Fitting a minibinder to a DUF3291 protein

An exposed β-strand offers backbone groups that need hydrogen-bond partners, while a neighbouring helix face offers nonpolar surface mixed with charges. How can one small protein satisfy both? That is the problem posed by this site on a DUF3291 domain-containing protein from Leifsonia. All structures and effects on binding here come from computation, not experiment.

The target sequence is: MGAWHPVTNAQASEWLLRQGTLGGPYAVVRRFAFGDPNRPDVWFRVVTWAPTSEGRELIGWCRTLEAAAAAGWDFRCAEESWRHHLAAKRVDAASMARQRPPASELVRFYRAALRRRPSGSTMDRTPSGRRT

The 82-residue starting binder is: MSKRPGIMYQKLKNGLTKVSVFKFRKNKKSRDLLMRILGKAELIIRKDSYKLKILKIEGSSKKIEKILKEEAKEIAKEYRAQ

Folding the sequences together gives this model.
Amino acid sequence: MGAWHPVTNAQASEWLLRQGTLGGPYAVVRRFAFGDPNRPDVWFRVVTWAPTSEGRELIGWCRTLEAAAAAGWDFRCAEESWRHHLAAKRVDAASMARQRPPASELVRFYRAALRRRPSGSTMDRTPSGRRT
Amino acid sequence: MSKRPGIMYQKLKNGLTKVSVFKFRKNKKSRDLLMRILGKAELIIRKDSYKLKILKIEGSSKKIEKILKEEAKEIAKEYRAQ
Repeated sequence: MGAWHPVTNAQASEWLLRQGTLGGPYAVVRRFAFGDPNRPDVWFRVVTWAPTSEGRELIGWCRTLEAAAAAGWDFRCAEESWRHHLAAKRVDAASMARQRPPASELVRFYRAALRRRPSGSTMDRTPSGRRT
Repeated sequence: MSKRPGIMYQKLKNGLTKVSVFKFRKNKKSRDLLMRILGKAELIIRKDSYKLKILKIEGSSKKIEKILKEEAKEIAKEYRAQ
């Protein structure tokens, strides 16, 4: 659409993701091009953000920048949800960090939970829950 | 309620940073998130100052312009805090 689109005209290989004016980035996306330069096999790697690369965890590999950004966002949400669950059980911060699954697994579990509905599909809420 | 848009940015050499404002929409048939770019800008960060050059804003939205200005300030602070 516009000539300036980060996906189509990126000069560097990395993007940082953040939400809101407070806090730092929460994920880093890097573009990799494998194979024949004329027909590259392009992937976008998503990792958690940390001050040094050694502290960063793999979230996943995606075919597009958009999908990579979505995976990073899902990690942000999954981590927040995990933290809320442990806080409700009065687990201290150090224990919470030791108990957290790897980032890629946390995102996978989070996405699965979003798709899983309580089996109480009583009346299929969509019809009766529709306010408009 | 509308969600505050997200920010995606690339730190380049010589203090240049490319900034995009975006939001996610849910795909109707899947749970995949779709990205919509709402604005783009270039940010040039120097020792004690920064300049923001807004390149494109969807529908000339004052809201997106404000977000870009706010985020530019925060990105510049982050850069200098290192």

The binder's first strand pairs with the target's strand at Leu16 and Arg18, and its second and third strands cover the target helix bearing Ala69, Ala70 and Trp73. Each variant is built from and compared with the best design so far, initially this one.

What happens with p.Phe24Ala and p.Leu34Glu together? Predicted binding is much weaker. The binder's Phe24 covered target Ala69, Ala70 and Trp73, while its Leu34 only grazed target Glu66. The variant cannot be placed reliably, and either the lost ring or the added charge could be responsible.

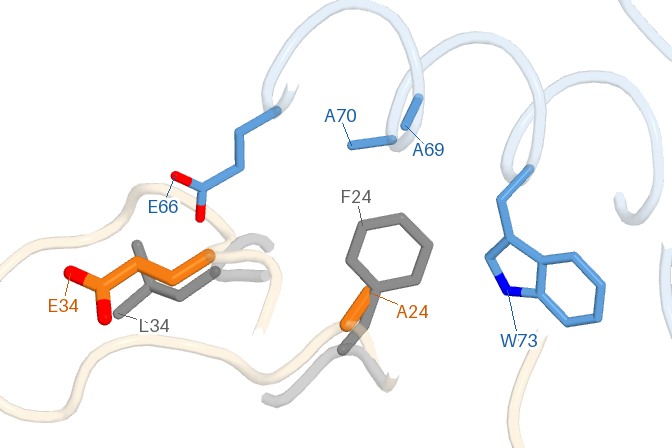
Replacements p.Phe24Ala and p.Leu34Glu on the earlier pose near target Glu66, Ala69, Ala70 and Trp73, with old side chains gray, new ones orange and target residues blue. These views use one predicted model apiece and draw its polar contacts as dashes; some don't hold up in repeat predictions, and the text doesn't count them.

How does p.Lys18Gly with p.Leu33Lys fare? It underperforms badly in silico, with no dependable pose. The binder's Lys18 hardly reached target Asn9, but its Leu33 rested on target Ala70. Lysine may suit that nonpolar spot poorly, or glycine may loosen the second strand.

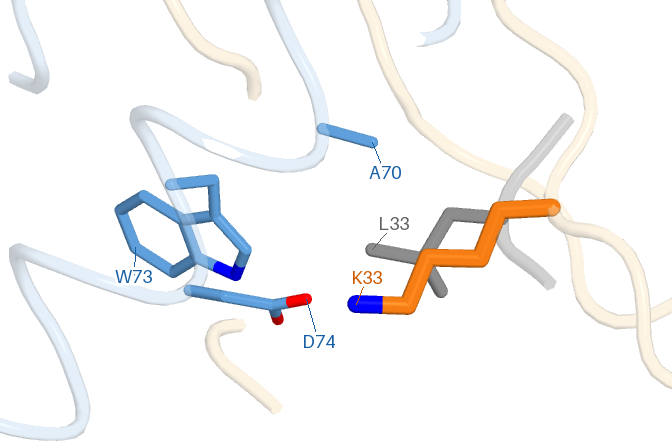
Replacement p.Leu33Lys on the earlier pose, near target Ala70, Trp73 and Asp74.

What does p.Glu78Lys do in the binder's helix? The modelled interaction gets weaker. Glutamate formed a salt bridge with target Arg18; in a shifted pose, lysine lies against target Trp4 and His5 and hydrogen-bonds to the Trp4 backbone. These and other new contacts apparently do not repay the lost charge pair.

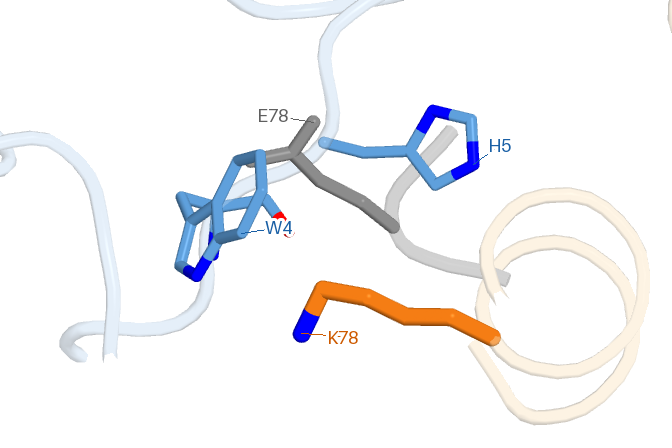
Replacement p.Glu78Lys in the new pose, beside target Trp4 and His5.

What follows from p.Arg31Asp plus p.Lys40Met? The pair is predicted to destabilize the complex greatly, leaving its arrangement uncertain. The binder's Arg31 donated a hydrogen bond to the backbone of target Leu114, which aspartate cannot ordinarily do. Its Lys40 had no lasting contact, though that does not clear the second replacement.

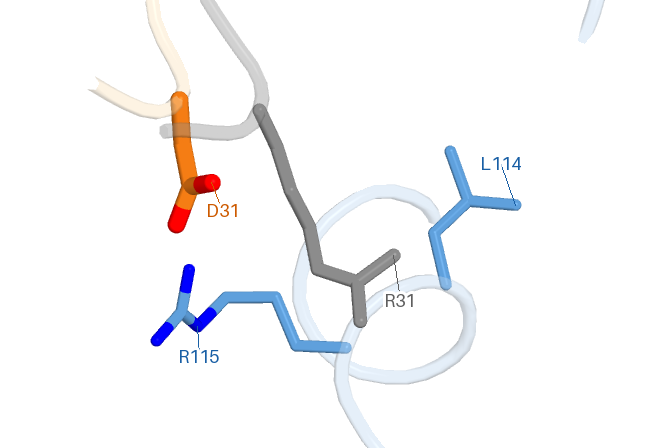
Replacement p.Arg31Asp on the earlier pose, near target Leu114 and Arg115.

How do p.Ile7Glu and p.Phe24Val combine? Predicted binding is far weaker, and no trustworthy pose emerges. The binder's Ile7 met target Arg18 through both backbone and side chain. Glutamate might pair with arginine but favors strands less, and valine offers less surface than Phe24; their effects cannot be separated.

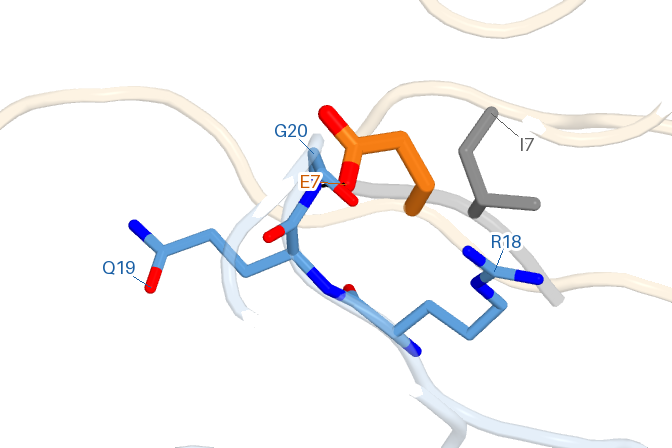
Replacement p.Ile7Glu near target Arg18, Gln19 and Gly20.

What about p.Leu33Ala with p.Glu78Tyr? The modelled interaction gets much weaker. The pose moves, binder position 33 leaves target Ala70 and merely brushes Ser121, and the tyrosine settles on target Trp4 and His5 without the Arg18 salt bridge. Both losses may contribute.

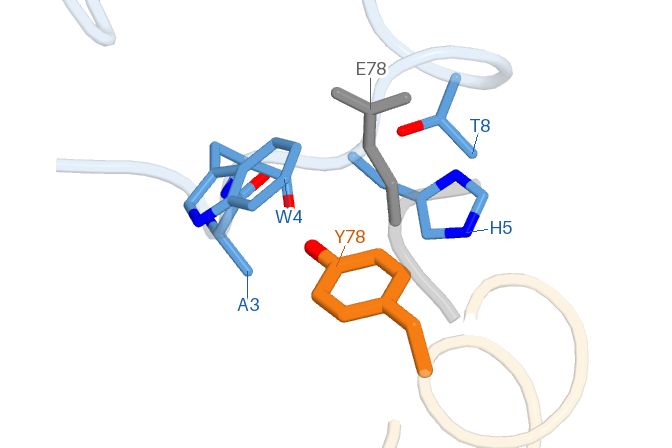
Replacement p.Glu78Tyr in the new pose, near target Ala3, Trp4, His5 and Thr8.

What does p.Gly6Val do in the first strand? Predicted binding is stronger, and this variant becomes the best design so far. Glycine only skimmed target Arg18 and Gln19, whereas valine reaches target Trp73. The pose adjusts, bringing binder Phe22 onto target Ala69. Valine probably helps by adding nonpolar contact and favoring strand geometry.

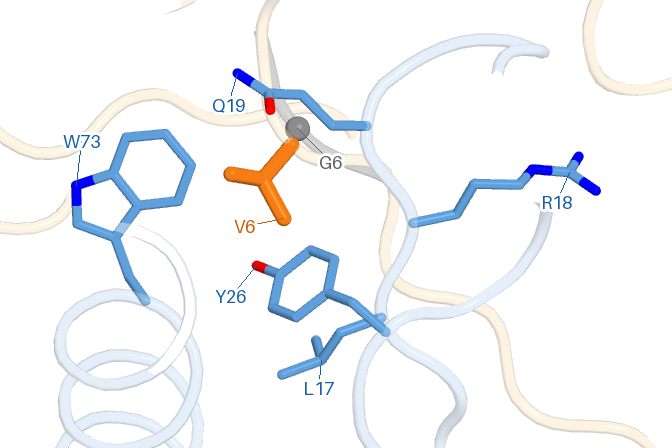
Replacement p.Gly6Val among target Leu17, Arg18, Gln19, Tyr26 and Trp73.

How does the neighbouring p.Ile7Leu compare? It underperforms in silico. Leucine keeps the backbone hydrogen bond to target Arg18 but loses the side-chain packing there. As the two residues are isomers, shape seems to matter more than size.

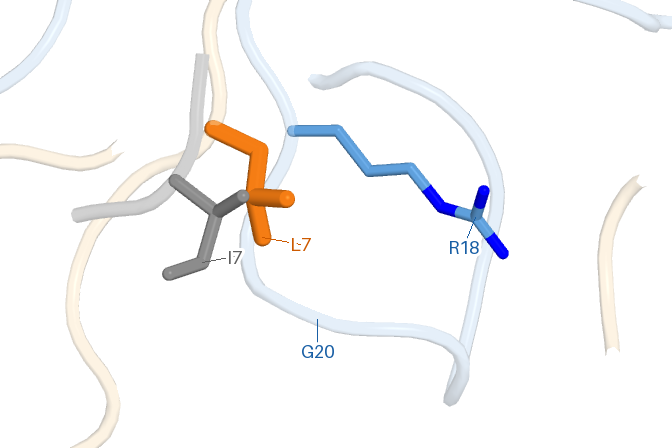
Replacement p.Ile7Leu near target Arg18 and Gly20.

What is the effect of p.Lys28Pro in a binder loop? Predicted binding is essentially unchanged, and the replacement is not kept. Lysine scarcely met target Pro118 and proline makes no persistent contact, so there was probably little to lose.

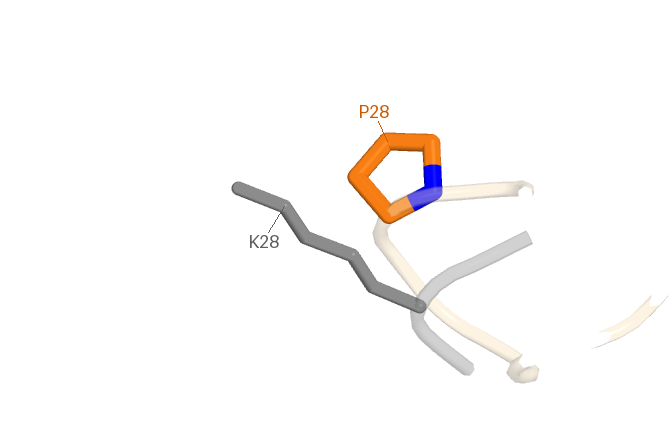
Replacement p.Lys28Pro, with no target residue close enough to draw.

What does p.Phe24Ala do alone? It is predicted to destabilize the complex severely, and the binder has no reliable placement. This isolates the aromatic side chain: a methyl group presumably cannot cover target Ala69, Ala70 and Trp73. That loss could also explain the first variant.

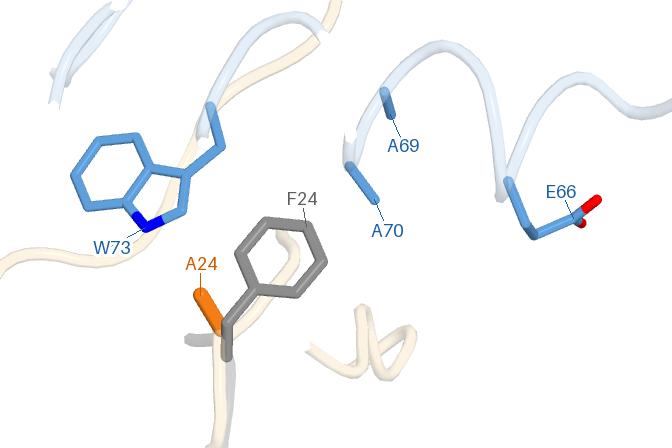
Replacement p.Phe24Ala facing target Glu66, Ala69, Ala70 and Trp73.

Where do p.Met1Leu and p.Tyr9Lys lead? The variant underperforms by a wide margin in silico, its pose unresolved. Binder Met1 lay against target Trp73, Arg76, Cys77 and Glu80, and binder Tyr9 against target Leu16 and Arg18. Exchanging a ring for a positive charge beside arginine is a plausible cause, but is not tested alone.

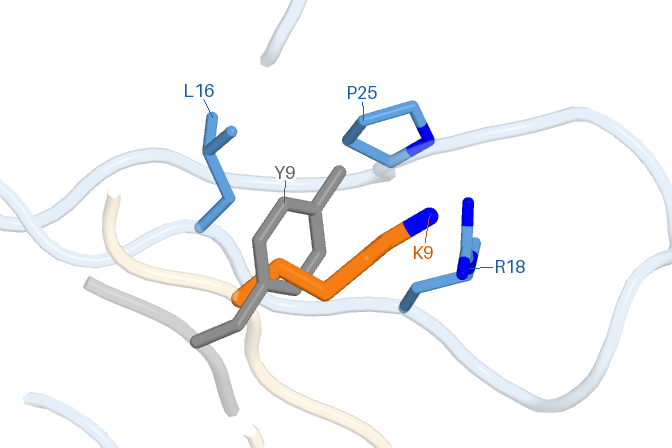
Replacement p.Tyr9Lys on the earlier pose, near target Leu16, Arg18 and Pro25.

What if p.Phe24Ala comes with p.Arg31Ile? Predicted binding is far weaker, with no credible pose. By now, binder Arg31 only skirts target Leu114, Arg115, Arg116 and Pro118. Removing the Phe24 ring suffices for such a result, so little is learned about isoleucine.

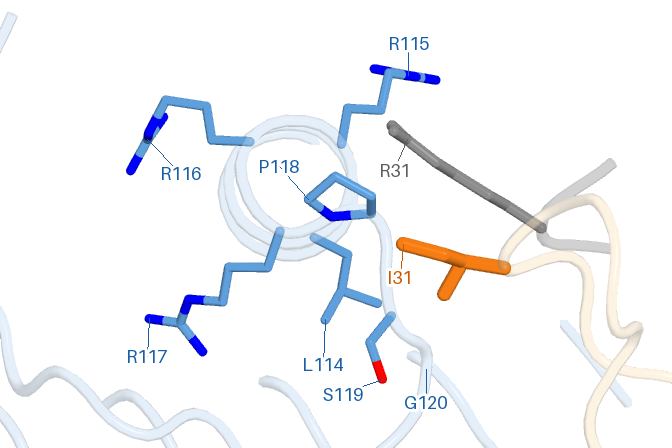
Replacement p.Arg31Ile on the earlier pose, near target Leu114 through Gly120.

How does p.Ile67Thr in the helix fare? The modelled interaction stays about level, so the variant is set aside. Neither side chain keeps in touch with the target, which fits the lack of effect.

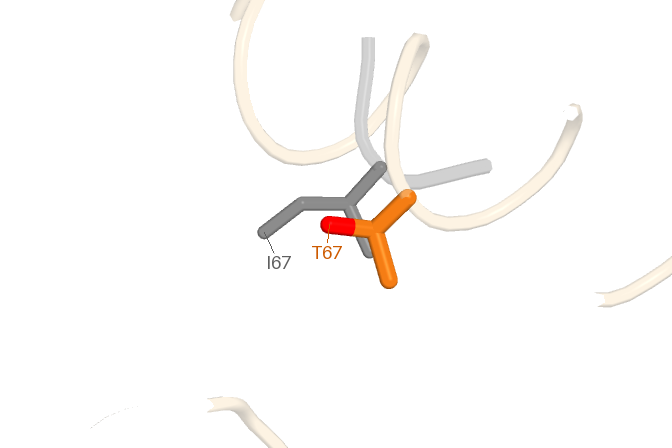
Replacement p.Ile67Thr, with no target residue within drawing range.

What comes of p.Phe24Val with p.Arg31Ile? The modelled interaction gets much weaker, and the placement is uncertain. Valine is nonpolar but probably too short to span target Ala69, Ala70 and Trp73, although the change at binder position 31 may contribute.

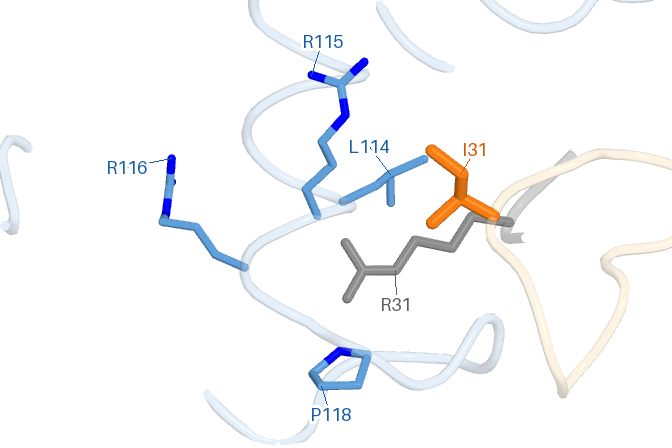
Replacement p.Arg31Ile on the earlier pose, beside target Leu114, Arg115, Arg116 and Pro118.

What do p.Lys26Arg and p.Ile67Thr do together? They outperform the best design so far in silico, and both are carried forward. Lysine, in the second strand, only grazed target Leu114; arginine lies against it and forms a salt bridge with target Asp74. Binder Leu33 also gains target Trp73. Threonine still makes no steady contact and was neutral alone, so arginine's longer reach is the likely cause.

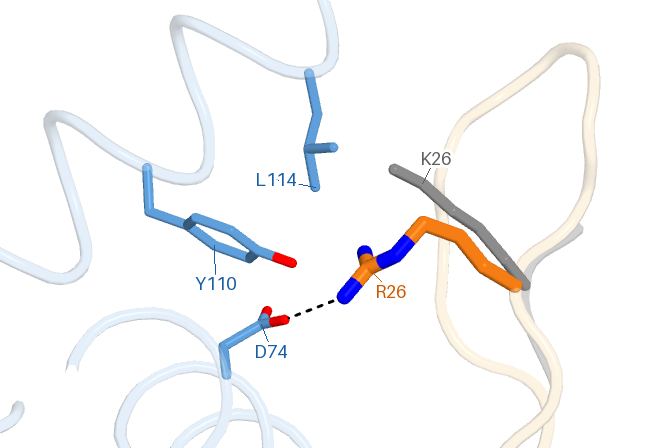
Replacement p.Lys26Arg in the new pose, near target Asp74, Tyr110 and Leu114.

What does p.Glu78Val do now? Predicted binding holds about steady, and the replacement is not adopted. Valine contacts target Ala3, Trp4, His5 and Thr8, with no evident net gain. Binder Glu78 had already left target Arg18 and only brushed His5 and Pro6, which may explain why replacing it costs less than before.

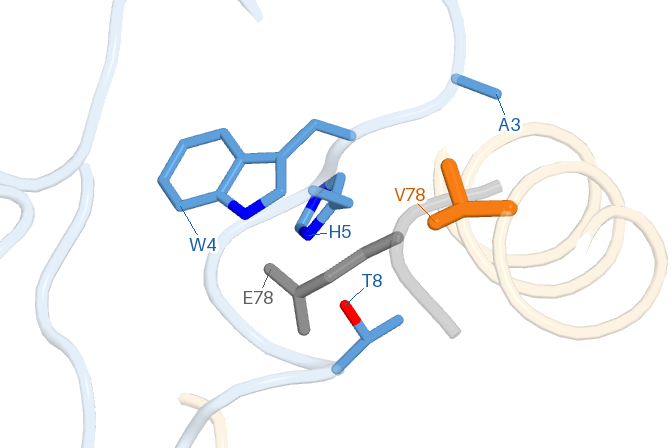
Replacement p.Glu78Val in the new pose, near target Ala3, Trp4, His5 and Thr8.

How do p.Met1Gln and p.Leu33Ser fare? They are predicted to destabilize the complex. Glutamine keeps the backbone hydrogen bond to target Gln19 but loses contact with Arg76 and Glu80. Serine hydrogen-bonds to target Asp74 but gives up Ala70 and Trp73. Lost nonpolar coverage at either position may outweigh the new bond.

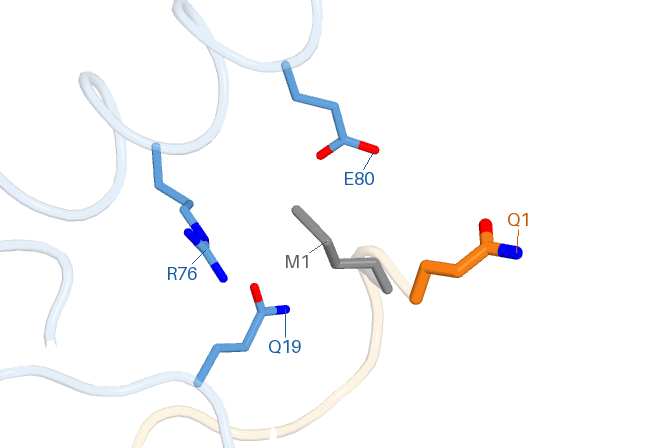
Replacement p.Met1Gln near target Gln19, Arg76 and Glu80.

The best design overall carries p.Gly6Val, p.Lys26Arg and p.Ile67Thr. Its predicted binding is far stronger than the start's, and its interface is modelled with confidence.

Its sequence is: MSKRPVIMYQKLKNGLTKVSVFKFRRNKKSRDLLMRILGKAELIIRKDSYKLKILKIEGSSKKIEKTLKEEAKEIAKEYRAQ

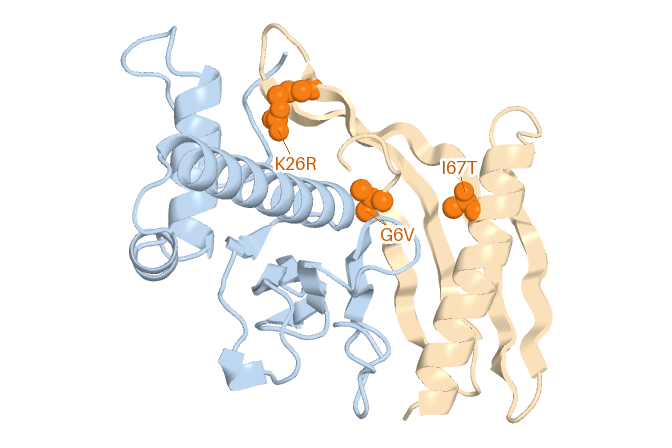
The final complex, with the target pale blue, the binder pale orange and side chains that differ from the start as orange spheres.

What does this target want? The predictions favor a binder strand paired with target Leu16 and Arg18, with isoleucine rather than leucine at binder position 7 and, less certainly, an aromatic ring at 9. Against the target helix around Ala70 and Trp73, they favor nonpolar side chains: valine at 6, above all phenylalanine at 24, and probably leucine at 33. At the edge, arginine at 26 suits target Asp74 and Leu114.

Binder Met8 against target Trp15, Leu17 and Leu65, and binder Glu71 paired with target Arg18, also carry the modelled interface but are untested. Positions 28 and 67 tolerate the replacements tried. The predictions argue against shrinking Phe24, against breaking a salt bridge to target Arg18 and, more tentatively, against small or polar side chains at position 33.